Biochemist: The site on this DUF424 family protein from the TACK group mixes hydrophobic strands with loops bearing both kinds of charge. How can an antibody cover the greasy part without burying polar groups unpartnered? Here are the starting sequences.

Target: MSRDIFYVDIRYSPRYGQFITVYDKDVKERHEVFKDKTYTKIVNKDELIQLFKSSISIILYGKKCIEIGIKERFIHPDAVAKQYGVEVAIYIDTRRS

Antibody Fv: VH: QVQLVQSGAEVKKPGSSVKVSCKASGGPIFLLAISWVRQAPGQGLEWMGWILQIRGLENYAQKFQGRVIITADESSNTAYMELNSLKSEDTAVYYCAKVDYFYTRRSEPKPTEAMDIWGQGTMVTVSS VL: DIVLTQTPLSLPVSLGDQASISCRSSQSLLQSNGNTSLHWYLQKPGQSPKLLIYKVSNRASGVPDRFSGSGSGTDFTLKISRVEAEDLGVYFCSQSPLYTPFTFGAGTKLELK

Predicted starting complex, target first:
């Protein structure tokens, strides 16, 4: 059973629905840019997957949350980029427009 | 199919500001990554920055950092590029373009990472 | 920033000729995920640029198969197998991966002899 935790910032748009930004533990706790970013809650892997399924947009910072996003088919491996030395992936469900 | 239509040509004095509009049809601009690129007369293309307004994401070219502000307005379905402290070197045609960066819930096709749809361009002339 | 160097800057042709345009980058464009964000645009006289080829070798929608792209790492080529009048204009290579400053080559003007 994974003991990994993830920091998640959850936002809502009345028109578009739920948006999340997800940080790996080490990214949120140690990275100079991301350590001061706000978050709503801390979740485990199973809770994170539920949030993916209910979100119309997902931003992932870090290798661990991105690996989960790829396995759950929200993120294509070729769409992973880097920002401030951290892996980043962005998903937007454009069908909800 | 998204289309981008830009505001008309402008003549400006040095030291002033210009705000060019880019109106989208065929889709909500708020969900699009919108890039701005300029082209001085007889010259090549120069990237200025892009935004994705719905997520508050932005990336500005260092040359323009502090002088350019790129925004989008959901209600008017319009993106804007404002360039401040204009100089004669800023005389150019300014283009907006949609950048294809982001994955949908369907895993195919992959984003191209290219500017696949362009506005018609807006000439901005800076002269005293 | 990544510098893209195009050669030639001017390419005079006759209709029906094969044309070849080179783009060289100041550093490898191969990303760790195996992706290469190198693209080609055509700007016809009086028009905005239009996407021709994305990610080295993929033709954009509606682009004829006489256009092909190739290359890897730092060296990339656009080829036109049989130039038609509608192909005249300025060709730009560009690189635009997410969160990297976009850059363009200086352009290659394809024009009649």
């Amino acid at each position: 059973m994974s003991r990994d935790i993830f920091y998640v910032d959850i936002r809502y748009s009345p028109r578009y629905g739920q948006f999340i930004t997800v940080y790996d533990k080490d990214v949120k706790e140690r990275h100079e840019v991301f350590k001061d970013k706000t978050y709503t809650k801390i979740v485990n892997k199973d809770e994170l997957i539920q949030l993916f399924k209910s979100s119309i947009s997902i931003i992932l910072y870090g290798k661990k949350c991105i690996e989960i996003g790829i396995k759950e088919r929200f993120i294509h491996p070729d769409a992973v980029a880097k920002q401030y030395g951290v892996e980043v992936a962005i998903y937007i469900d454009t069908r909800r427009s | 199919q998204v289309q981008l239509v830009q505001s008309g040509a402008e003549v400006k004095k040095p030291g002033s500001s210009v705000k060019v509009s880019c109106k989208a049809s065929g889709g909500p601009i708020f969900l699009l990554a919108i890039s701005w690129v300029r082209q001085a007369p007889g010259q090549g293309l120069e990237w200025m920055g892009w935004i994705l307004q719905i997520r508050g994401l932005e990336n500005y070219a260092q040359k323009f950092q502090g002088r350019v502000i790129i925004t989008a307005d959901e209600s008017s379905n319009t993106a804007y590029m404002e360039l401040n402290s204009l100089k004669s070197e800023d005389t150019a045609v300014y283009y907006c373009a949609k950048v294809d960066y982001f994955y949908t819930r369907r895993s195919e096709p992959k984003p191209t990472e290219a500017m696949d749809i362009w506005g018609q361009g807006t000439m901005v002339t800076v002269s005293s | 920033d990544i510098v893209l160097t195009q050669t030639p800057l001017s390419l005079p042709v006759s209709l029906g000729d094969q044309a070849s345009i080179s783009c060289r980058s100041s550093q490898s464009l191969l990303q760790s995920n195996g992706n290469t964000s190198l693209h080609w645009y055509l700007q016809k006289p009086g028009q905005s640029p239009k996407l021709l080829i994305y990610k080295v070798s993929n033709r954009a929608s509606g682009v004829p198969d006489r256009f092909s792209g190739s290359g890897s790492g730092t060296d990339f080529t656009l080829k036109i197998s049989r130039v038609e009048a509608e192909d005249l204009g300025v060709y730009f290579c560009s690189q635009s991966p997410l969160y990297t400053p976009f850059t363009f080559g200086a352009g290659t003007k394809l024009e009649l002899k």

Structural biologist: All the structures and outcomes here are computed, and none has been tested experimentally. Numbering runs sequentially along each chain. H: and L: mark the antibody's heavy and light chains, and unprefixed residues belong to the target.

Biochemist: What does H:Arg55Ile in CDR-H2 do, together with H:Tyr103Arg in CDR-H3?

Structural biologist: The variant scores far below the starting design. Originally, H:Arg55 hydrogen-bonds to Thr21, Ser57 and the Ile20 backbone, while H:Tyr103 lies against His76 and Ala79. The variant has no reliable placement, so I can't describe new contacts or divide the blame.

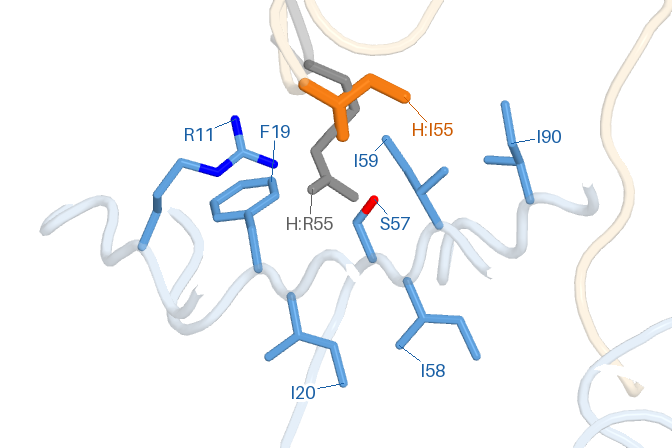
H:Arg55Ile near Ile20, Ser57 and Ile59, with the old side chain gray, the new one orange and target residues blue. These views use one predicted model apiece and draw its polar contacts as dashes; the text counts only contacts that most of the models share.

Biochemist: And H:Phe102Ala, in CDR-H3?

Structural biologist: The calculation disfavors it. The phenylalanine rests on Ile90 and Ile92, whereas alanine touches only Ala79. A methyl group is probably too small to cover that hydrophobic patch.

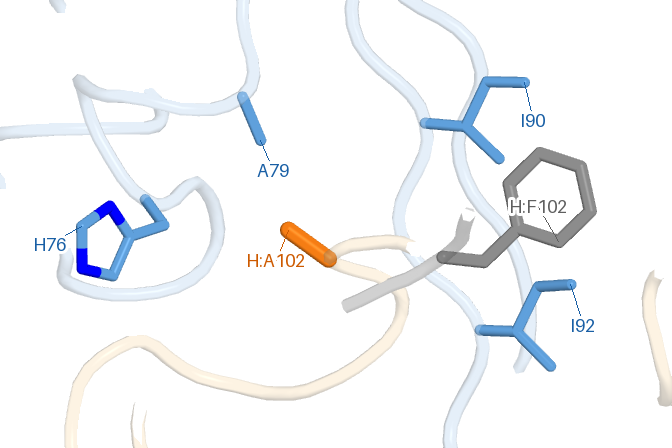
H:Phe102Ala with His76, Ala79, Ile90 and Ile92.

Biochemist: What about H:Arg55Leu with L:Asn33Ile, in CDR-L1?

Structural biologist: That pair is predicted to weaken binding. Leucine meets Ile59 and Ile90 but cannot make arginine's hydrogen bonds. Isoleucine sits against Asp78 and Val80, whose backbone the asparagine hydrogen-bonded. The added grease seems not to repay the lost polar contacts, though neither swap is isolated.

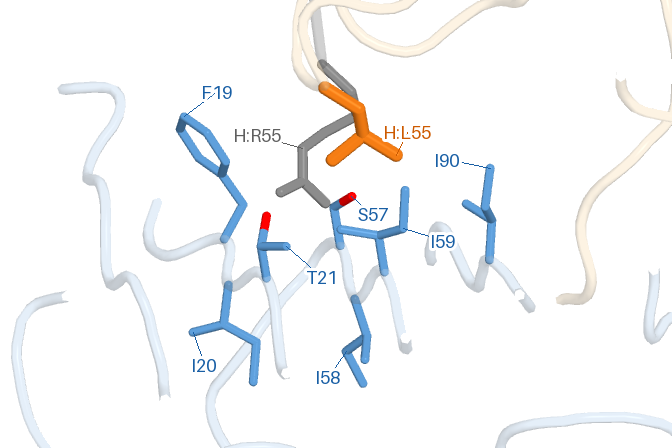
H:Arg55Leu with Ile20, Thr21, Ser57, Ile59 and Ile90.

Biochemist: How does H:Lys110Arg fare in CDR-H3?

Structural biologist: It scores level with the starting design. Arginine keeps lysine's salt bridge to Asp78, though not its packing against His76 and Asp78. Either cation appears to serve.

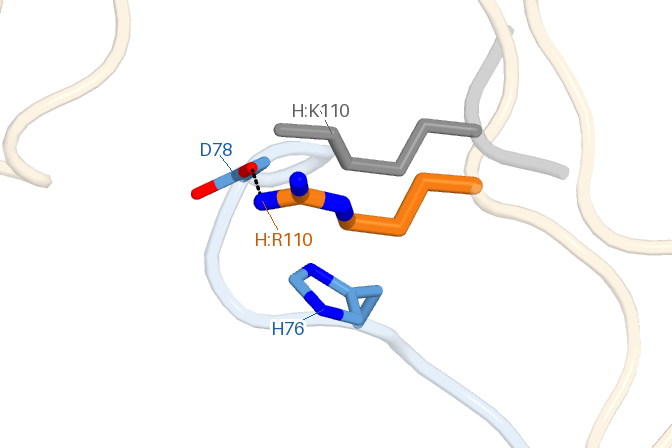
H:Lys110Arg beside His76 and Asp78.

Biochemist: And L:Asn35Arg, in CDR-L1?

Structural biologist: The score is essentially unchanged. Asparagine only grazes Asp78, while arginine packs against it and forms a salt bridge. However, H:Lys110 and L:Asn33 stop packing there, which may offset the gain.

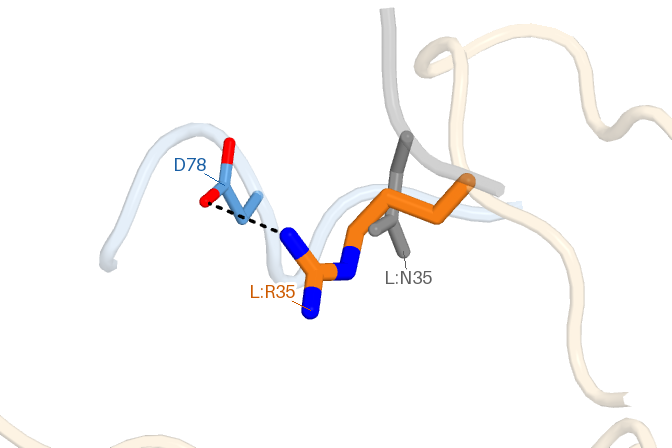
L:Asn35Arg beside Asp78.

Biochemist: Suppose H:Tyr103Arg is paired with L:Leu98Lys, in CDR-L3?

Structural biologist: The variant is inferior by the score, so the starting design remains the current lead. Arginine finds no stable partner, giving up tyrosine's His76 contacts and backbone hydrogen bond to Ile92. Lysine leaves leucine's place on Ala81 and just brushes Ala79. Either loss could be responsible.

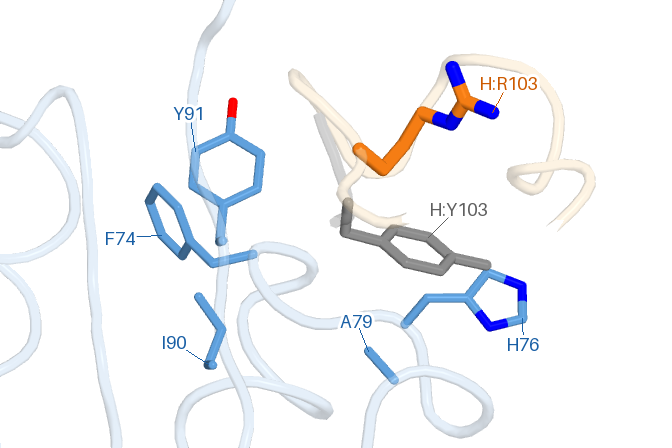
H:Tyr103Arg with Phe74, His76, Ala79, Ile90 and Tyr91.

Biochemist: What happens with H:Thr104Glu, in CDR-H3?

Structural biologist: The calculation has no real preference. Threonine makes only glancing contacts here. Glutamate gains a hydrogen bond to Thr94 but comes close to the negative Asp93, and those effects may cancel.

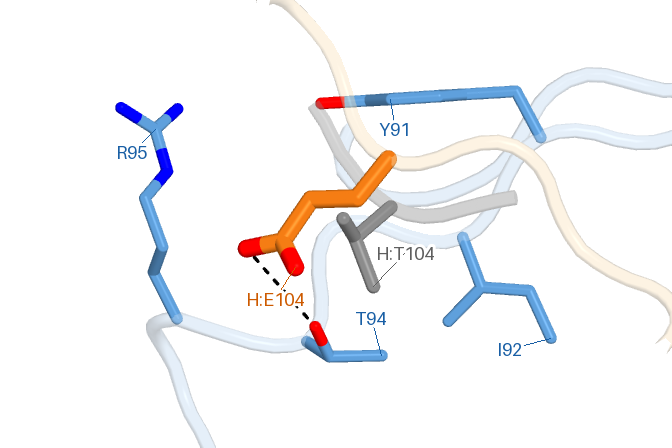
H:Thr104Glu with Tyr91, Ile92, Thr94 and Arg95.

Biochemist: And H:Tyr103Ser?

Structural biologist: It is predicted to strengthen binding and becomes the current lead. Serine keeps the backbone pairing with Ile92, extends it to Ile90, touches Ile75 and hydrogen-bonds to the His76 backbone. Further along, H:Arg106 and H:Ser107 gain hydrogen bonds to Arg73. I infer that removing the ring lets the loop settle along the target's strand, outweighing the loss of H:Lys110's salt bridge.

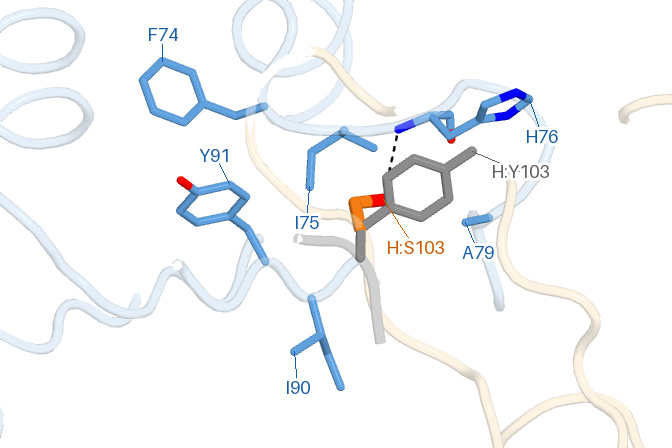
H:Tyr103Ser with Phe74, Ile75, His76, Ile90 and Tyr91.

Biochemist: On that background, what does H:Glu113Gln do in CDR-H3?

Structural biologist: It scores above the current lead and replaces it. Glutamate hardly reaches Asp78 and Ala79, whereas glutamine hydrogen-bonds to the Asp78 backbone. H:Tyr101 also settles onto Ala79 and Ala81. The amide offers a donor that the carboxylate lacks, and probably relieves repulsion from Asp78.

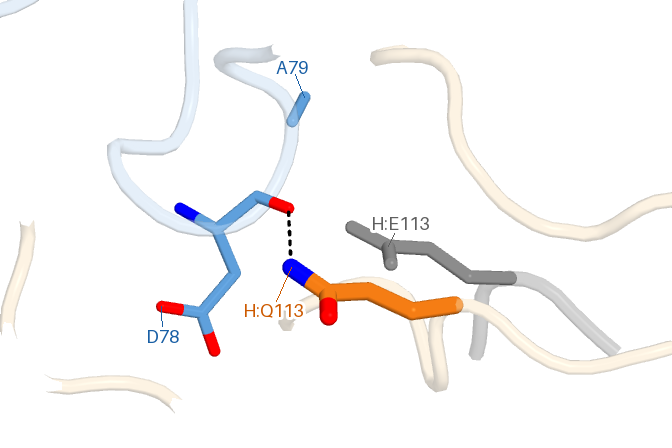
H:Glu113Gln beside Asp78 and Ala79.

Biochemist: What about H:Ser103Tyr with H:Ser107Asp, both in CDR-H3?

Structural biologist: The calculation strongly disfavors them. Aspartate turns a slight contact with Arg73 into a salt bridge, but tyrosine merely leans on His76, without serine's backbone pairing to Ile90 and Ile92. That fits the earlier preference for serine, although the aspartate may share the blame.

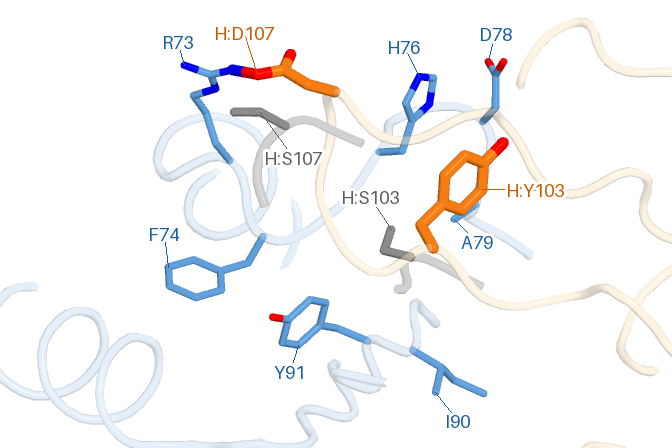
H:Ser103Tyr and H:Ser107Asp with Arg73, His76, Ile90 and Tyr91.

Biochemist: And H:Thr104Pro?

Structural biologist: Predicted binding weakens sharply. In the current lead, threonine packs against Thr94 and pairs with its backbone. Proline only skims Tyr91 and Ile92, and neighboring H:Ser103 loses its backbone bond to Ile92. Unlike threonine or the glutamate tolerated earlier, proline has no backbone NH and restricts the chain's shape, which plausibly disrupts the pairing.

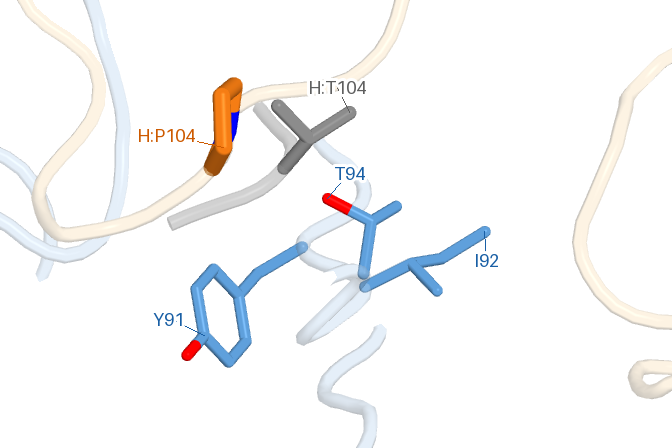
H:Thr104Pro with Tyr91, Ile92 and Thr94.

Biochemist: How do H:Pro111Val, in CDR-H3, and L:Asn35Thr do together?

Structural biologist: The pair is superior by the score, and both swaps join the current lead. Valine covers His76, Asp78 and Ala79, just as proline does. Threonine packs against Asp78, to which asparagine is hydrogen-bonded in the preceding lead. Elsewhere, H:Leu57 gains Ile59 and Ile90, and H:Ser103 bonds to the Phe74 backbone. The local contacts don't explain the gain, and neither swap can be credited alone.

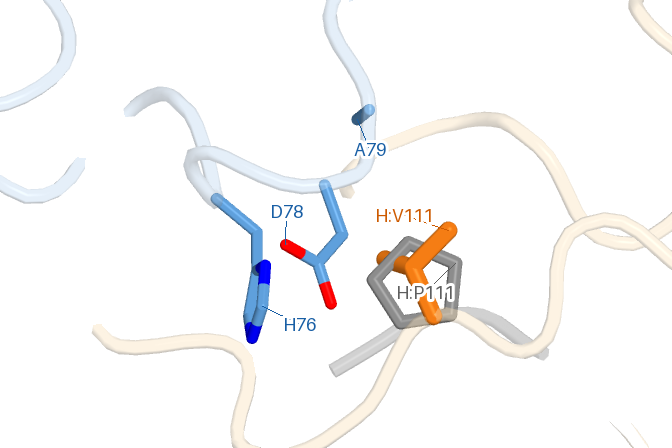
H:Pro111Val with His76, Asp78 and Ala79.

Biochemist: What does H:Arg106Ile do, in CDR-H3?

Structural biologist: It scores below the current lead. Arginine lies against Phe74 and hydrogen-bonds to the Glu72 backbone, while isoleucine sits by Thr94 and Arg95 instead. H:Ser103 also loses its bond to Phe74. A long side chain with a polar tip seems to help hold the loop on that side.

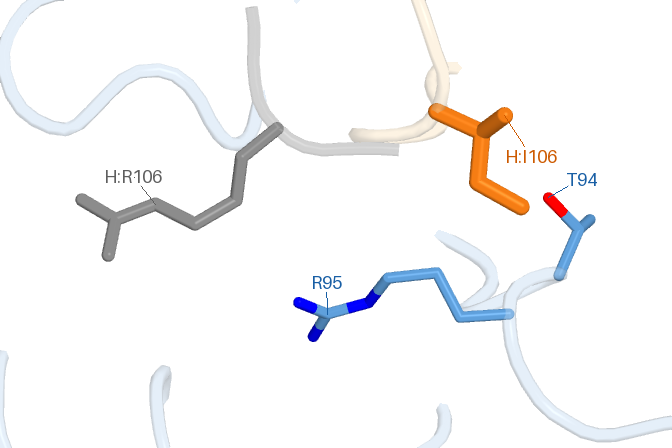
H:Arg106Ile with Thr94 and Arg95, the old binder overlaid on the new pose.

Biochemist: And L:Leu98Thr?

Structural biologist: This swap is disfavored by the calculation. Leucine covers Ala81, whereas the shorter, more polar threonine makes only faint contact with Lys82. The light chain gains hydrogen bonds to the Pro77 and Asp78 backbone, but H:Leu31 and H:Leu57 leave Ile92 and Ile90. As the lysine variant also suggests, this spot probably suits a nonpolar side chain.

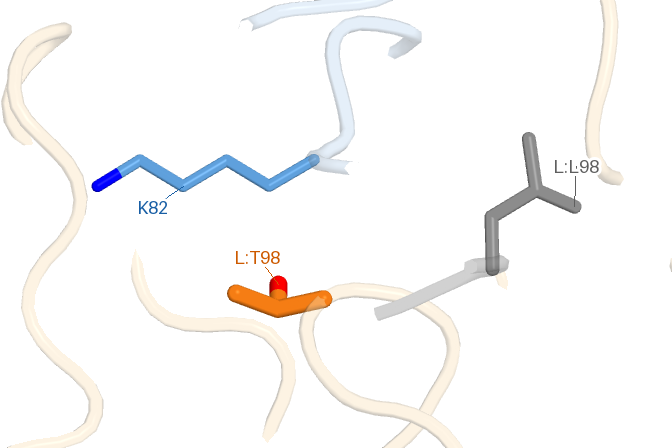
L:Leu98Thr beside Lys82, the old binder overlaid on the new pose.

Biochemist: What about H:Leu52Tyr, in CDR-H2?

Structural biologist: It is far inferior by the score. Both residues pack against Ile92, but with tyrosine present, H:Arg55 stops packing on Ser57, H:Leu57 leaves Ile59 and H:Leu31 leaves Thr94. The ring may crowd its neighbors, though the contacts only partly explain so large a drop.

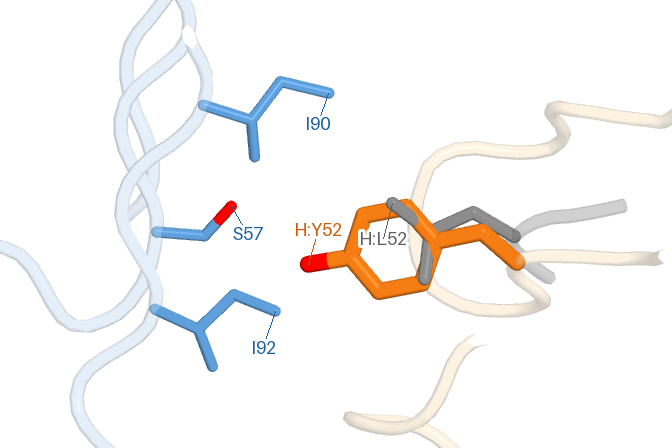
H:Leu52Tyr with Ser57, Ile90 and Ile92.

Biochemist: Which design comes out best overall?

Structural biologist: The one carrying H:Tyr103Ser, H:Pro111Val, H:Glu113Gln and L:Asn35Thr. It scores far above the starting design, and its interface is predicted with confidence.

Final design: VH: QVQLVQSGAEVKKPGSSVKVSCKASGGPIFLLAISWVRQAPGQGLEWMGWILQIRGLENYAQKFQGRVIITADESSNTAYMELNSLKSEDTAVYYCAKVDYFSTRRSEPKVTQAMDIWGQGTMVTVSS VL: DIVLTQTPLSLPVSLGDQASISCRSSQSLLQSNGTTSLHWYLQKPGQSPKLLIYKVSNRASGVPDRFSGSGSGTDFTLKISRVEAEDLGVYFCSQSPLYTPFTFGAGTKLELK

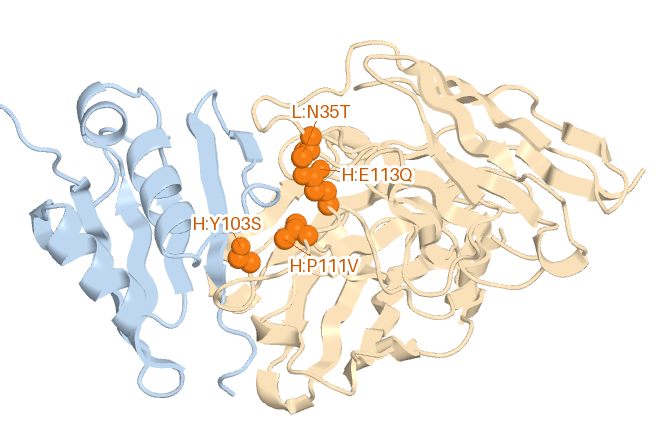
The final complex, with the target pale blue, the binder pale orange and side chains that differ from the start as orange spheres.

Biochemist: So what does this target want from a binder?

Structural biologist: The predictions favor a CDR-H3 that pairs backbone to backbone with Ile90, Ile92 and Thr94, with a small serine at H:103 and no proline at H:104. Around that, they favor fitted hydrophobic groups: H:Phe102 on Ile90, H:Leu52 on Ile92 and L:Leu98 on Ala81. H:Phe30 and H:Ile54 cover Tyr16, and framework H:Glu74 forms a salt bridge with Arg15, but no swap probes these.

At the polar edges, the predictions favor hydrogen-bond donors: H:Arg106 at the Glu72 backbone, neutral H:Gln113 at the Asp78 backbone and, less certainly, H:Arg55 at Ile20, Thr21 and Ser57. H:Val111 and L:Thr35 are favored as a pair beside Asp78, where an extra salt bridge brings no predicted gain. They argue against bulk at H:52 and H:103, shrinking H:102, a polar residue at L:98, and trading the arginines at H:55 and H:106 for purely hydrophobic side chains.